# Side-chain swaps in an antibody designed against a YdhG-like protein

The target is a bacterial protein containing a YdhG-like domain, and the sequence used here may be just one domain of it. The site spans a helical patch, the face of several strands and the neighbouring loops.

Target sequence: MAKQKIELNSEVSAFLDALEHPLRPVIEELRIGILSADNNLTESIKWNGPNYSLGGEDRITMRVQPPTSASIQLIFHRGAKKQERPKSKLIDDPSNLLIWKENDRAVATFKSVADLEEEQPHLTAIVKKWLSAAK

The binder is an antibody Fv, which starts as: VH: EVQLQESGPSLVKPSQTLSLTCSVTGDSILLGWLSWIRKFPGNKLEYMGYIMLVDDTYYHPSLKSRISITRDTSKNQYYLQLNSVTTEDTATYYCARNGGIYWGQGTSVTVSS VL: DIVLTQSPATLSVTPGDSVSLSCRASQSIHNNLHWYQQKSHESPRLLIKFANQLASGIPSRFSGSGSGTDFTLSINSVETEDFGMYFCQQIYTDLRTFGGGTKLEIK

Predicted complex (target, then binder):
């Protein structure tokens, strides 16, 4: 039997090492949690933070600055391209983890590893739904 | 080739509002991290604040009561509004993107009677 | 508030000299310090990211060192194009405070 492991992008790791964020454990769990949702996701640095793309399209960006922030945020979006705006929220989130800014832009906030562990099943479901709906 | 260009008045009277525009070409500002910085006479730089990602803003505490940073993603522009200016607001104003990788050319603003 | 103190205020040198510019933070900012150059009539230019990372397109004669509260920008063999102002900026907090600057001028 083969062990599966998530390969973290070394440029992103180097960026985070230089940043020295006190919530680095939360950031690492989020990196793994996002990448594990779809094997075709890629990780890069965009907009001054870790960024996650599927099929060359940007979908999730992590806000990690300033390093004195008391929380880590995930921004769910459809990338920088102008697109026709949806008439309703792009996905349904019965867990209310998402705070919506537009019908196709939403934010999830995490303050600790314990907070993330509690929300992990909800986050996994949201990431999968988002990647499917944001096509 | 991302380019930023500041525009607005070069002279503003005390107590009026200073309004500046930063026009961005070569990239979309939909998910940008966009800042305003000013340089006073005497070569002192002040970080005024930012707007980022989903319209989260931060303002320098000394300016918070009179500053507003906004954007219009359809025009690919962002804006600085500074109310109730005094002669101490005389400076060269810059917009900057991506943590200071891209800077506009700067626009000189004099606040004078 | 984090205060950045740059020294010296002015440094007069001859092209070919090697120089060091100091930036001191009033509290630890770890590696969260950028260095900028600003020549007369130009916009600031990012030289060094996160204390010691050379920015894209910057000549290797520039380097940065330090962490915590004491930071140094070094220029090996100053060229005539290097004269101008040098600023440090902390990016540890949202204030993103600049230092007062060091003027590098020809002797």
């Amino acid at each position: 039997m083969a062990k599966q492991k998530i390969e973290l992008n070394s440029e992103v790791s180097a960026f985070l090492d230089a940043l020295e964020h006190p919530l680095r454990p939360v950031i690492e769990e989020l990196r793994i949690g996002i990448l594990s949702a779809d094997n075709n996701l890629t990780e890069s640095i965009k907009w001054n933070g870790p960024n996650y793309s599927l099929g060359g399209e940007d979908r999730i960006t992590m806000r990690v600055q300033p390093p004195t922030s008391a929380s880590i945020q995930l921004i769910f979006h459809r990338g920088a391209k102008k697109q026709e705006r949806p008439k309703s929220k792009l996905i349904d989130d019965p867990s209310n983890l998402l705070i919506w800014k537009e019908n196709d832009r939403a934010v999830a906030t995490f303050k600790s590893v314990a907070d993330l562990e509690e929300e992990q099943p909800h986050l996994t479901a949201i990431v999968k739904k988002w990647l499917s709906a944001a096509k | 080739e991302v380019q930023l260009q500041e525009s607005g008045p070069s002279l503003v009277k005390p107590s009026q509002t200073l309004s500046l525009t930063c026009s961005v070409t070569g990239d979309s500002i939909l998910l940008g991290w966009l800042s305003w910085i000013r340089k006073f006479p005497g070569n002192k730089l002040e970080y005024m604040g930012y707007i980022m990602l989903v319209d989260d803003t931060y303002y320098h505490p000394s300016l918070k009561s009179r500053i507003s940073i906004t954007r219009d993603t359809s025009k690919n522009q962002y804006y600085l509004q500074l109310n109730s200016v005094t002669t101490e607001d005389t400076a060269t104003y810059y917009c900057a993107r991506n943590g200071g990788i891209y800077w506009g050319q700067g626009t000189s603003v004099t606040v004078s009677s | 508030d984090i205060v950045l103190t740059q020294s010296p205020a002015t440094l007069s040198v001859t092209p070919g000299d090697s120089v060091s510019l100091s930036c001191r933070a009033s509290q630890s900012i770890h590696n969260n310090l950028h260095w900028y150059q600003q020549k007369s009539h130009e916009s600031p230019r990012l030289l060094i990211k996160f204390a010691n990372q050379l920015a894209s397109g910057i000549p290797s004669r520039f380097s940065g060192s330090g962490s915590g509260t004491d930071f140094t920008l070094s220029i090996n063999s100053v060229e005539t194009e290097d004269f101008g102002m040098y600023f440090c900026q902390q990016i540890y907090t949202d204030l993103r405070t600049f230092g007062g600057g060091t003027k590098l001028e020809i002797k």

Every effect on binding described here, like every structure, is computed rather than measured. Binder residues carry H: for the heavy chain or L: for the light chain, and target residues have no prefix. Numbering runs sequentially along each chain, without an antibody numbering scheme.

At the start, the heavy chain covers the strands around Arg63 and Ile75 and the loops bearing Trp47 and Ala80. The light chain meets the stretch from Phe15 to Glu20 and the loop from Pro66 to Thr68. Each step is made on, and compared with, the best design so far, called the baseline.

Step 1. L:Phe50→Asn replaces a CDR-L2 ring that rests against Phe15, Ala18 and Leu19. Predicted binding is far weaker. The model can no longer place the antibody on the target with confidence, so there are no new contacts to read. A small polar amide is probably a poor cover for this nonpolar helical patch, and the phenylalanine stays.

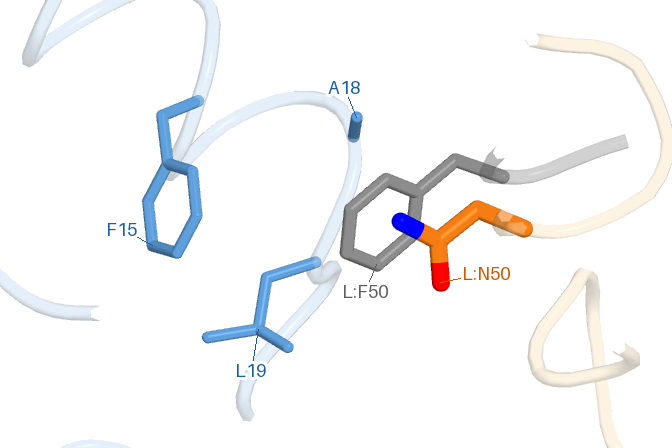
L:Phe50→Asn beside Phe15, Ala18 and Leu19, with the old side chain in gray, the new one in orange and target residues in blue. These views use one predicted model apiece and draw its polar contacts as dashes; the text goes by what most predictions agree on, which may be fewer bonds.

Step 2. H:Asn98→Asp puts a negative charge on a CDR-H3 residue that only grazes Asn48. The modelled interface improves greatly, and this becomes the baseline. The aspartate hydrogen-bonds to Asn48 through its backbone, while H:Val54 gains contact with Arg105 and H:Leu30 leaves Ala80. Since the new bond comes from the main chain, the side chain may help indirectly by settling the loop.

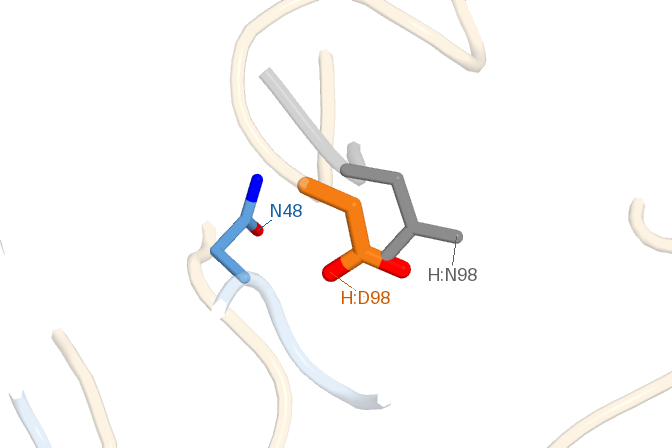
H:Asn98→Asp next to the target's Asn48.

Step 3. In H:Asp56→Glu/L:Arg96→Tyr, the old aspartate forms a salt bridge with Arg63, and the old arginine lightly brushes Gln65. By the model, this variant is less likely to bind, and both swaps are dropped. The longer glutamate keeps the bridge and adds a hydrogen bond to Gln73, the tyrosine only skims Gln65 and Pro66, and H:Val54 loses Val107. Lost packing may outweigh the added bond, but either swap could be responsible.

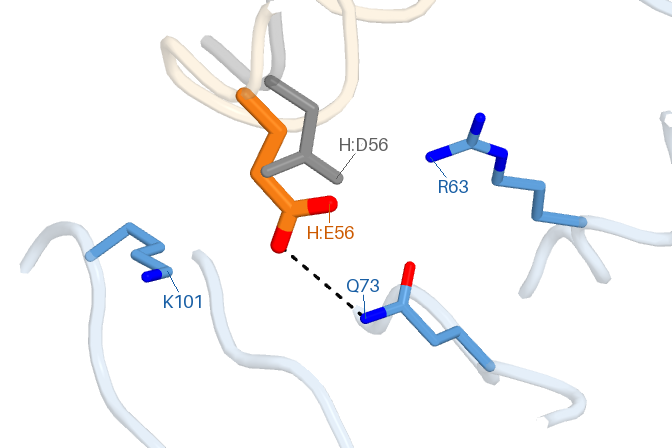
H:Asp56→Glu with Arg63, Gln73 and Lys101.

Step 4. H:Leu53→Met/H:Asp98→Asn changes a CDR-H2 leucine lying against Arg63 and Ile75, and undoes the swap that brought a backbone bond to Asn48. Predicted binding is stronger, and both changes enter the baseline. The methionine touches Trp47 and Ile75, and the restored asparagine also meets Trp47. Among other shifts, H:Asp56 gains a salt bridge to Lys101, while H:Trp33 loses Asn48 and Gln65. This design differs from the start only by H:Met53, so its advantage over the start belongs to that residue. Methionine's flexible, unbranched chain probably fits between the two nonpolar partners better than leucine can.

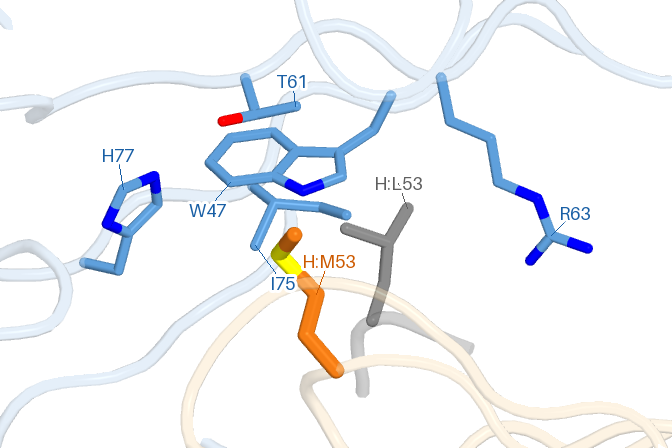
H:Leu53→Met among Trp47, Thr61, Arg63, Ile75 and His77.

Step 5. H:Val54→Asn/L:Asn31→Lys/L:Ala55→Glu alters both chains. Beforehand, H:Val54 sits against Ile75, Lys101 and Val107, L:Asn31 touches Ala18 and hydrogen-bonds to its backbone, and L:Ala55 has no lasting target contact. Predicted binding is improved, so all three swaps carry forward. H:Asn54 keeps Ile75 and hydrogen-bonds to Gln73, L:Lys31 hardly reaches Ala18, and L:Glu55 finds no steady partner. H:Trp33 gains a bond to the Trp47 backbone and contact with Asn48 and Arg63, although some contacts go, including the bridge from H:Asp56 to Lys101. An amide pairing with Gln73 is a plausible source of the gain, but no swap here is tested alone.

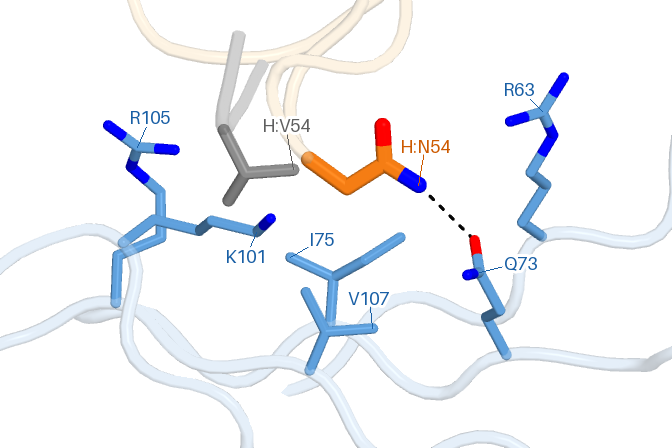
H:Val54→Asn with nearby target residues, including Gln73, Ile75, Lys101 and Val107.

Step 6. H:Leu30→Phe/H:Gly32→Leu/L:Tyr92→Phe enlarges two CDR-H1 residues and removes a hydroxyl from CDR-L3. H:Leu30 grazes Gly79 and Arg105, H:Gly32 just reaches Trp47, and L:Tyr92 lies on Pro67 and Thr68, bonding to the latter through its own backbone. The modelled interface deteriorates sharply, and the baseline stands. L:Phe92 retains the tyrosine's contacts, while the bulkier heavy-chain residues make only glancing ones. H:Leu31 loses Ala80, and H:Trp33 loses Arg63 and its bond to Trp47. Extra bulk may distort CDR-H1, particularly in place of glycine, though the three effects cannot be separated.

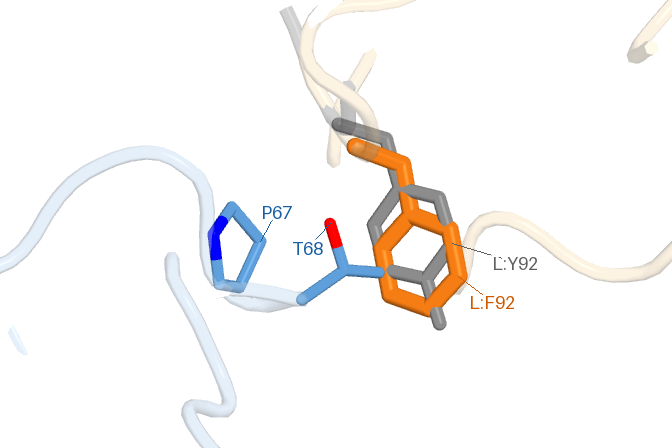
L:Tyr92→Phe beside Pro67 and Thr68.

Step 7. H:Asp27→Trp puts a large ring at a CDR-H1 position with no regular target contact. Predicted binding is reduced, so the aspartate remains. The tryptophan finds no partner either. H:Ser28 gains a hydrogen bond to the Ala80 backbone, and H:Met53 comes away from Trp47. The effect appears indirect, and the contacts do not clearly explain it.

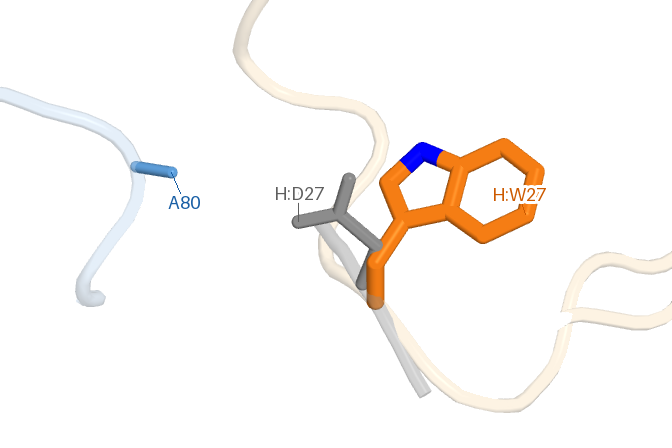
H:Asp27→Trp shown with Ala80.

Step 8. L:His30→Gly removes a CDR-L1 side chain that leans on Glu20 and hydrogen-bonds to it. Predicted binding is about unchanged, and the baseline keeps its histidine. Glycine retains only a faint touch on Glu20. The bond therefore seems to be worth little, perhaps because water can satisfy the glutamate just as well.

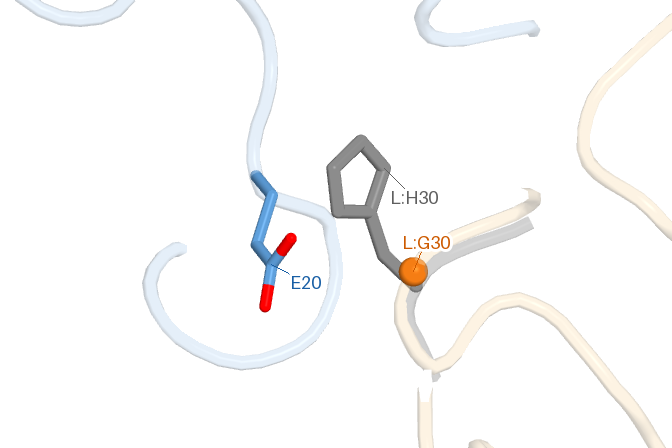
L:His30→Gly next to Glu20.

Step 9. H:Trp33→Gln/L:Phe50→Pro/L:Asp94→Met changes three loops. H:Trp33 bonds to the Trp47 backbone and lies against Asn48, Arg63 and Gln65, L:Phe50 covers Phe15 and Ala18, and L:Asp94 touches Pro66. The variant is far less likely to bind, by the model, and is set aside. No reliable bound arrangement emerges. Losing two aromatic rings is a likely cause, in keeping with step 1, but each swap's share is unknown.

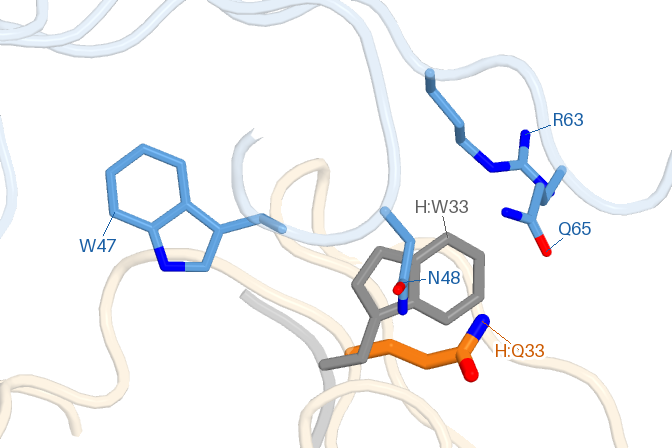
H:Trp33→Gln with Trp47, Asn48, Arg63 and Gln65.

Step 10. H:Trp33→Glu replaces only the tryptophan, with its contacts to Trp47, Asn48, Arg63 and Gln65. Predicted binding is much weaker, and the baseline is retained. The glutamate holds no steady contact, even with positively charged Arg63. H:Met53 trades Trp47 for Arg63, H:Asn54 picks up Arg63 and Val107, and H:Leu31 loses Ala80. The position seems to need the broad indole ring, which can cover several residues while donating a hydrogen bond.

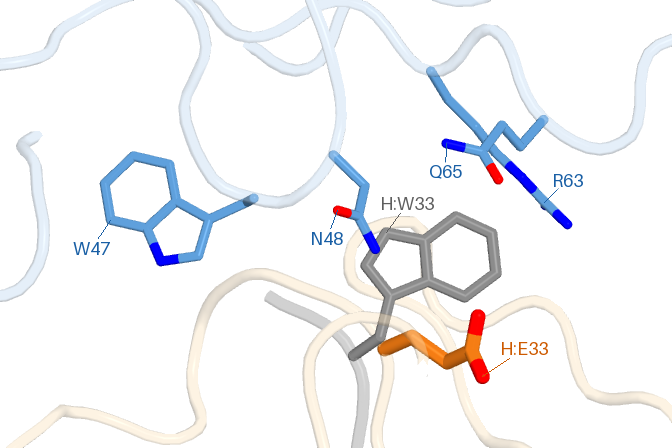
H:Trp33→Glu amid Trp47, Asn48, Arg63 and Gln65.

Step 11. H:Met52→Ile/H:Asp55→Asn/L:Ile91→Val replaces a methionine resting on Arg63, an aspartate salt-bridged to Arg105, and an isoleucine that skims Gln65, Pro66 and Pro67. The modelled interface deteriorates, and none of the swaps is kept. H:Ile52 still meets Arg63 and L:Val91 still brushes the prolines, but H:Asn55 has no stable partner and H:Trp33 loses Arg63. The missing salt bridge is the most obvious suspect, although the other swaps may contribute.

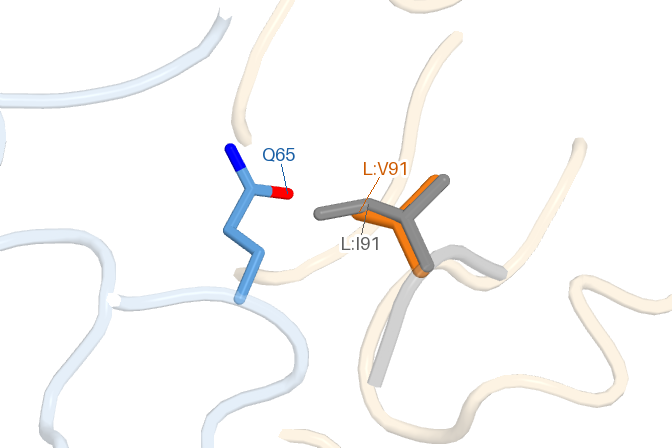
L:Ile91→Val near Gln65.

Step 12. L:His30→Arg offers a longer, positively charged side chain in place of the histidine bonded to Glu20. Predicted binding stays much the same, and the baseline does not move. The arginine lies against Glu20 and hydrogen-bonds to its backbone, without forming a salt bridge. With glycine, histidine and arginine all faring alike, this looks like a tolerant position.

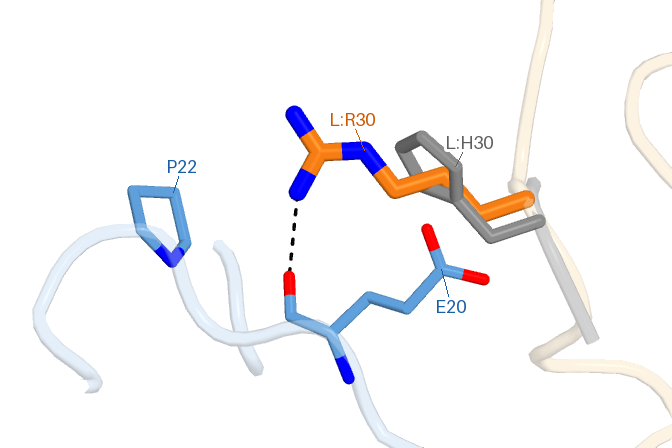
L:His30→Arg with Glu20 and Pro22.

Step 13. L:Asp94→Gln lengthens and neutralizes the CDR-L3 residue that sits against Pro66. Predicted binding is greatly reduced, so the aspartate stays. Glutamine still touches Pro66, but in the other chain H:Trp33 loses Arg63 and H:Met53 loses Trp47. The local contact does not explain so large a drop. Aspartate's charge or short reach may help seat the antibody as a whole.

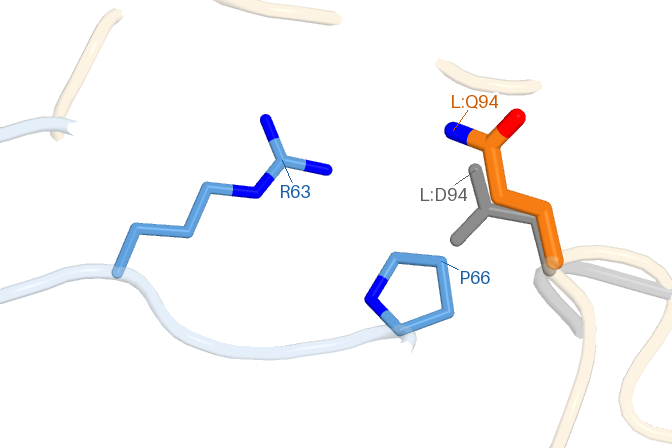
L:Asp94→Gln shown with Arg63 and Pro66.

Step 14. H:Leu31→Ser shrinks a CDR-H1 side chain nestled among Trp47, His77, Gly79 and Ala80. The modelled interface deteriorates severely, and the swap is dropped. Serine keeps only Trp47. H:Ser28 gains a bond to the Ala80 backbone, H:Met53 moves from Trp47 to His77, and H:Asn54 loses Ile75. Leucine probably fills a space between two target loops that a small polar residue leaves open.

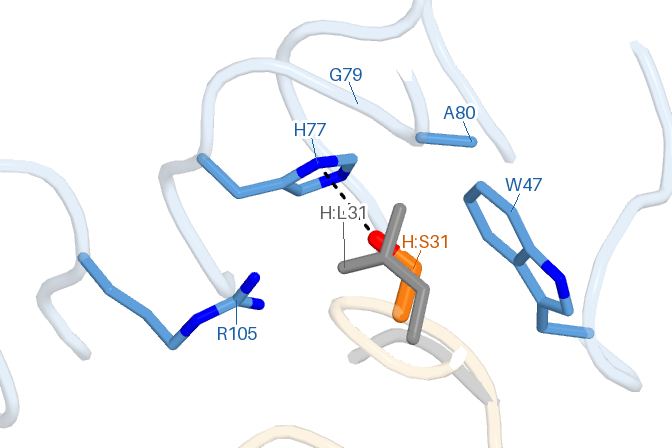
H:Leu31→Ser among Trp47, His77, Gly79, Ala80 and Arg105.

The best design overall is the baseline from step 5, carrying H:Leu53→Met/H:Val54→Asn/L:Asn31→Lys/L:Ala55→Glu. Its predicted binding is far stronger than the start's, and its interface is modelled with confidence.

Final sequence: VH: EVQLQESGPSLVKPSQTLSLTCSVTGDSILLGWLSWIRKFPGNKLEYMGYIMMNDDTYYHPSLKSRISITRDTSKNQYYLQLNSVTTEDTATYYCARNGGIYWGQGTSVTVSS VL: DIVLTQSPATLSVTPGDSVSLSCRASQSIHKNLHWYQQKSHESPRLLIKFANQLESGIPSRFSGSGSGTDFTLSINSVETEDFGMYFCQQIYTDLRTFGGGTKLEIK

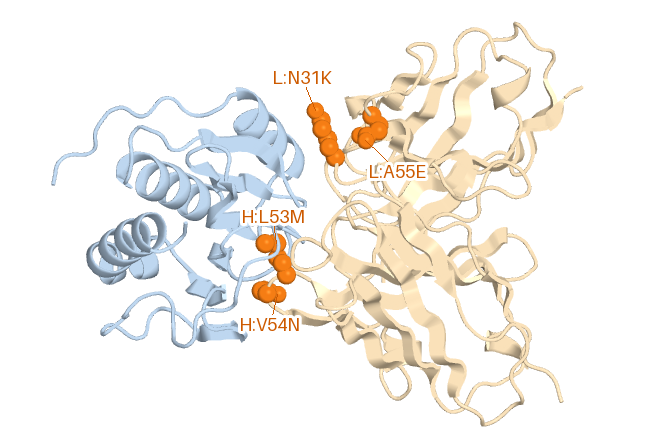
The whole final complex, with the target in pale blue, the binder in pale orange and the side chains that differ from the start as orange spheres.

Against this target, the predictions favor substantial nonpolar side chains at the main contact points. These are leucine at H:31 between Trp47 and the His77 loop, tryptophan at H:33 across Asn48, Arg63 and Gln65, methionine at H:53 between Trp47 and Ile75, and phenylalanine at L:50 on the Phe15 helix.

Around them, the predictions favor short polar residues. Aspartate is strongly preferred to glutamine at L:94. Aspartates at H:55 and H:56 pair with Arg105 and Arg63, and asparagine at H:54 bonds to Gln73, though support for these three comes only from combined swaps. Aspartate at H:98 helps the starting design in the model, but is untested alongside H:Met53.

L:30 appears free to vary. The changes to avoid, by the model, are small or polar replacements for H:Leu31, H:Trp33 and L:Phe50, tryptophan at H:27 and, less certainly, added bulk at H:30 and H:32 or loss of the charge facing Arg105.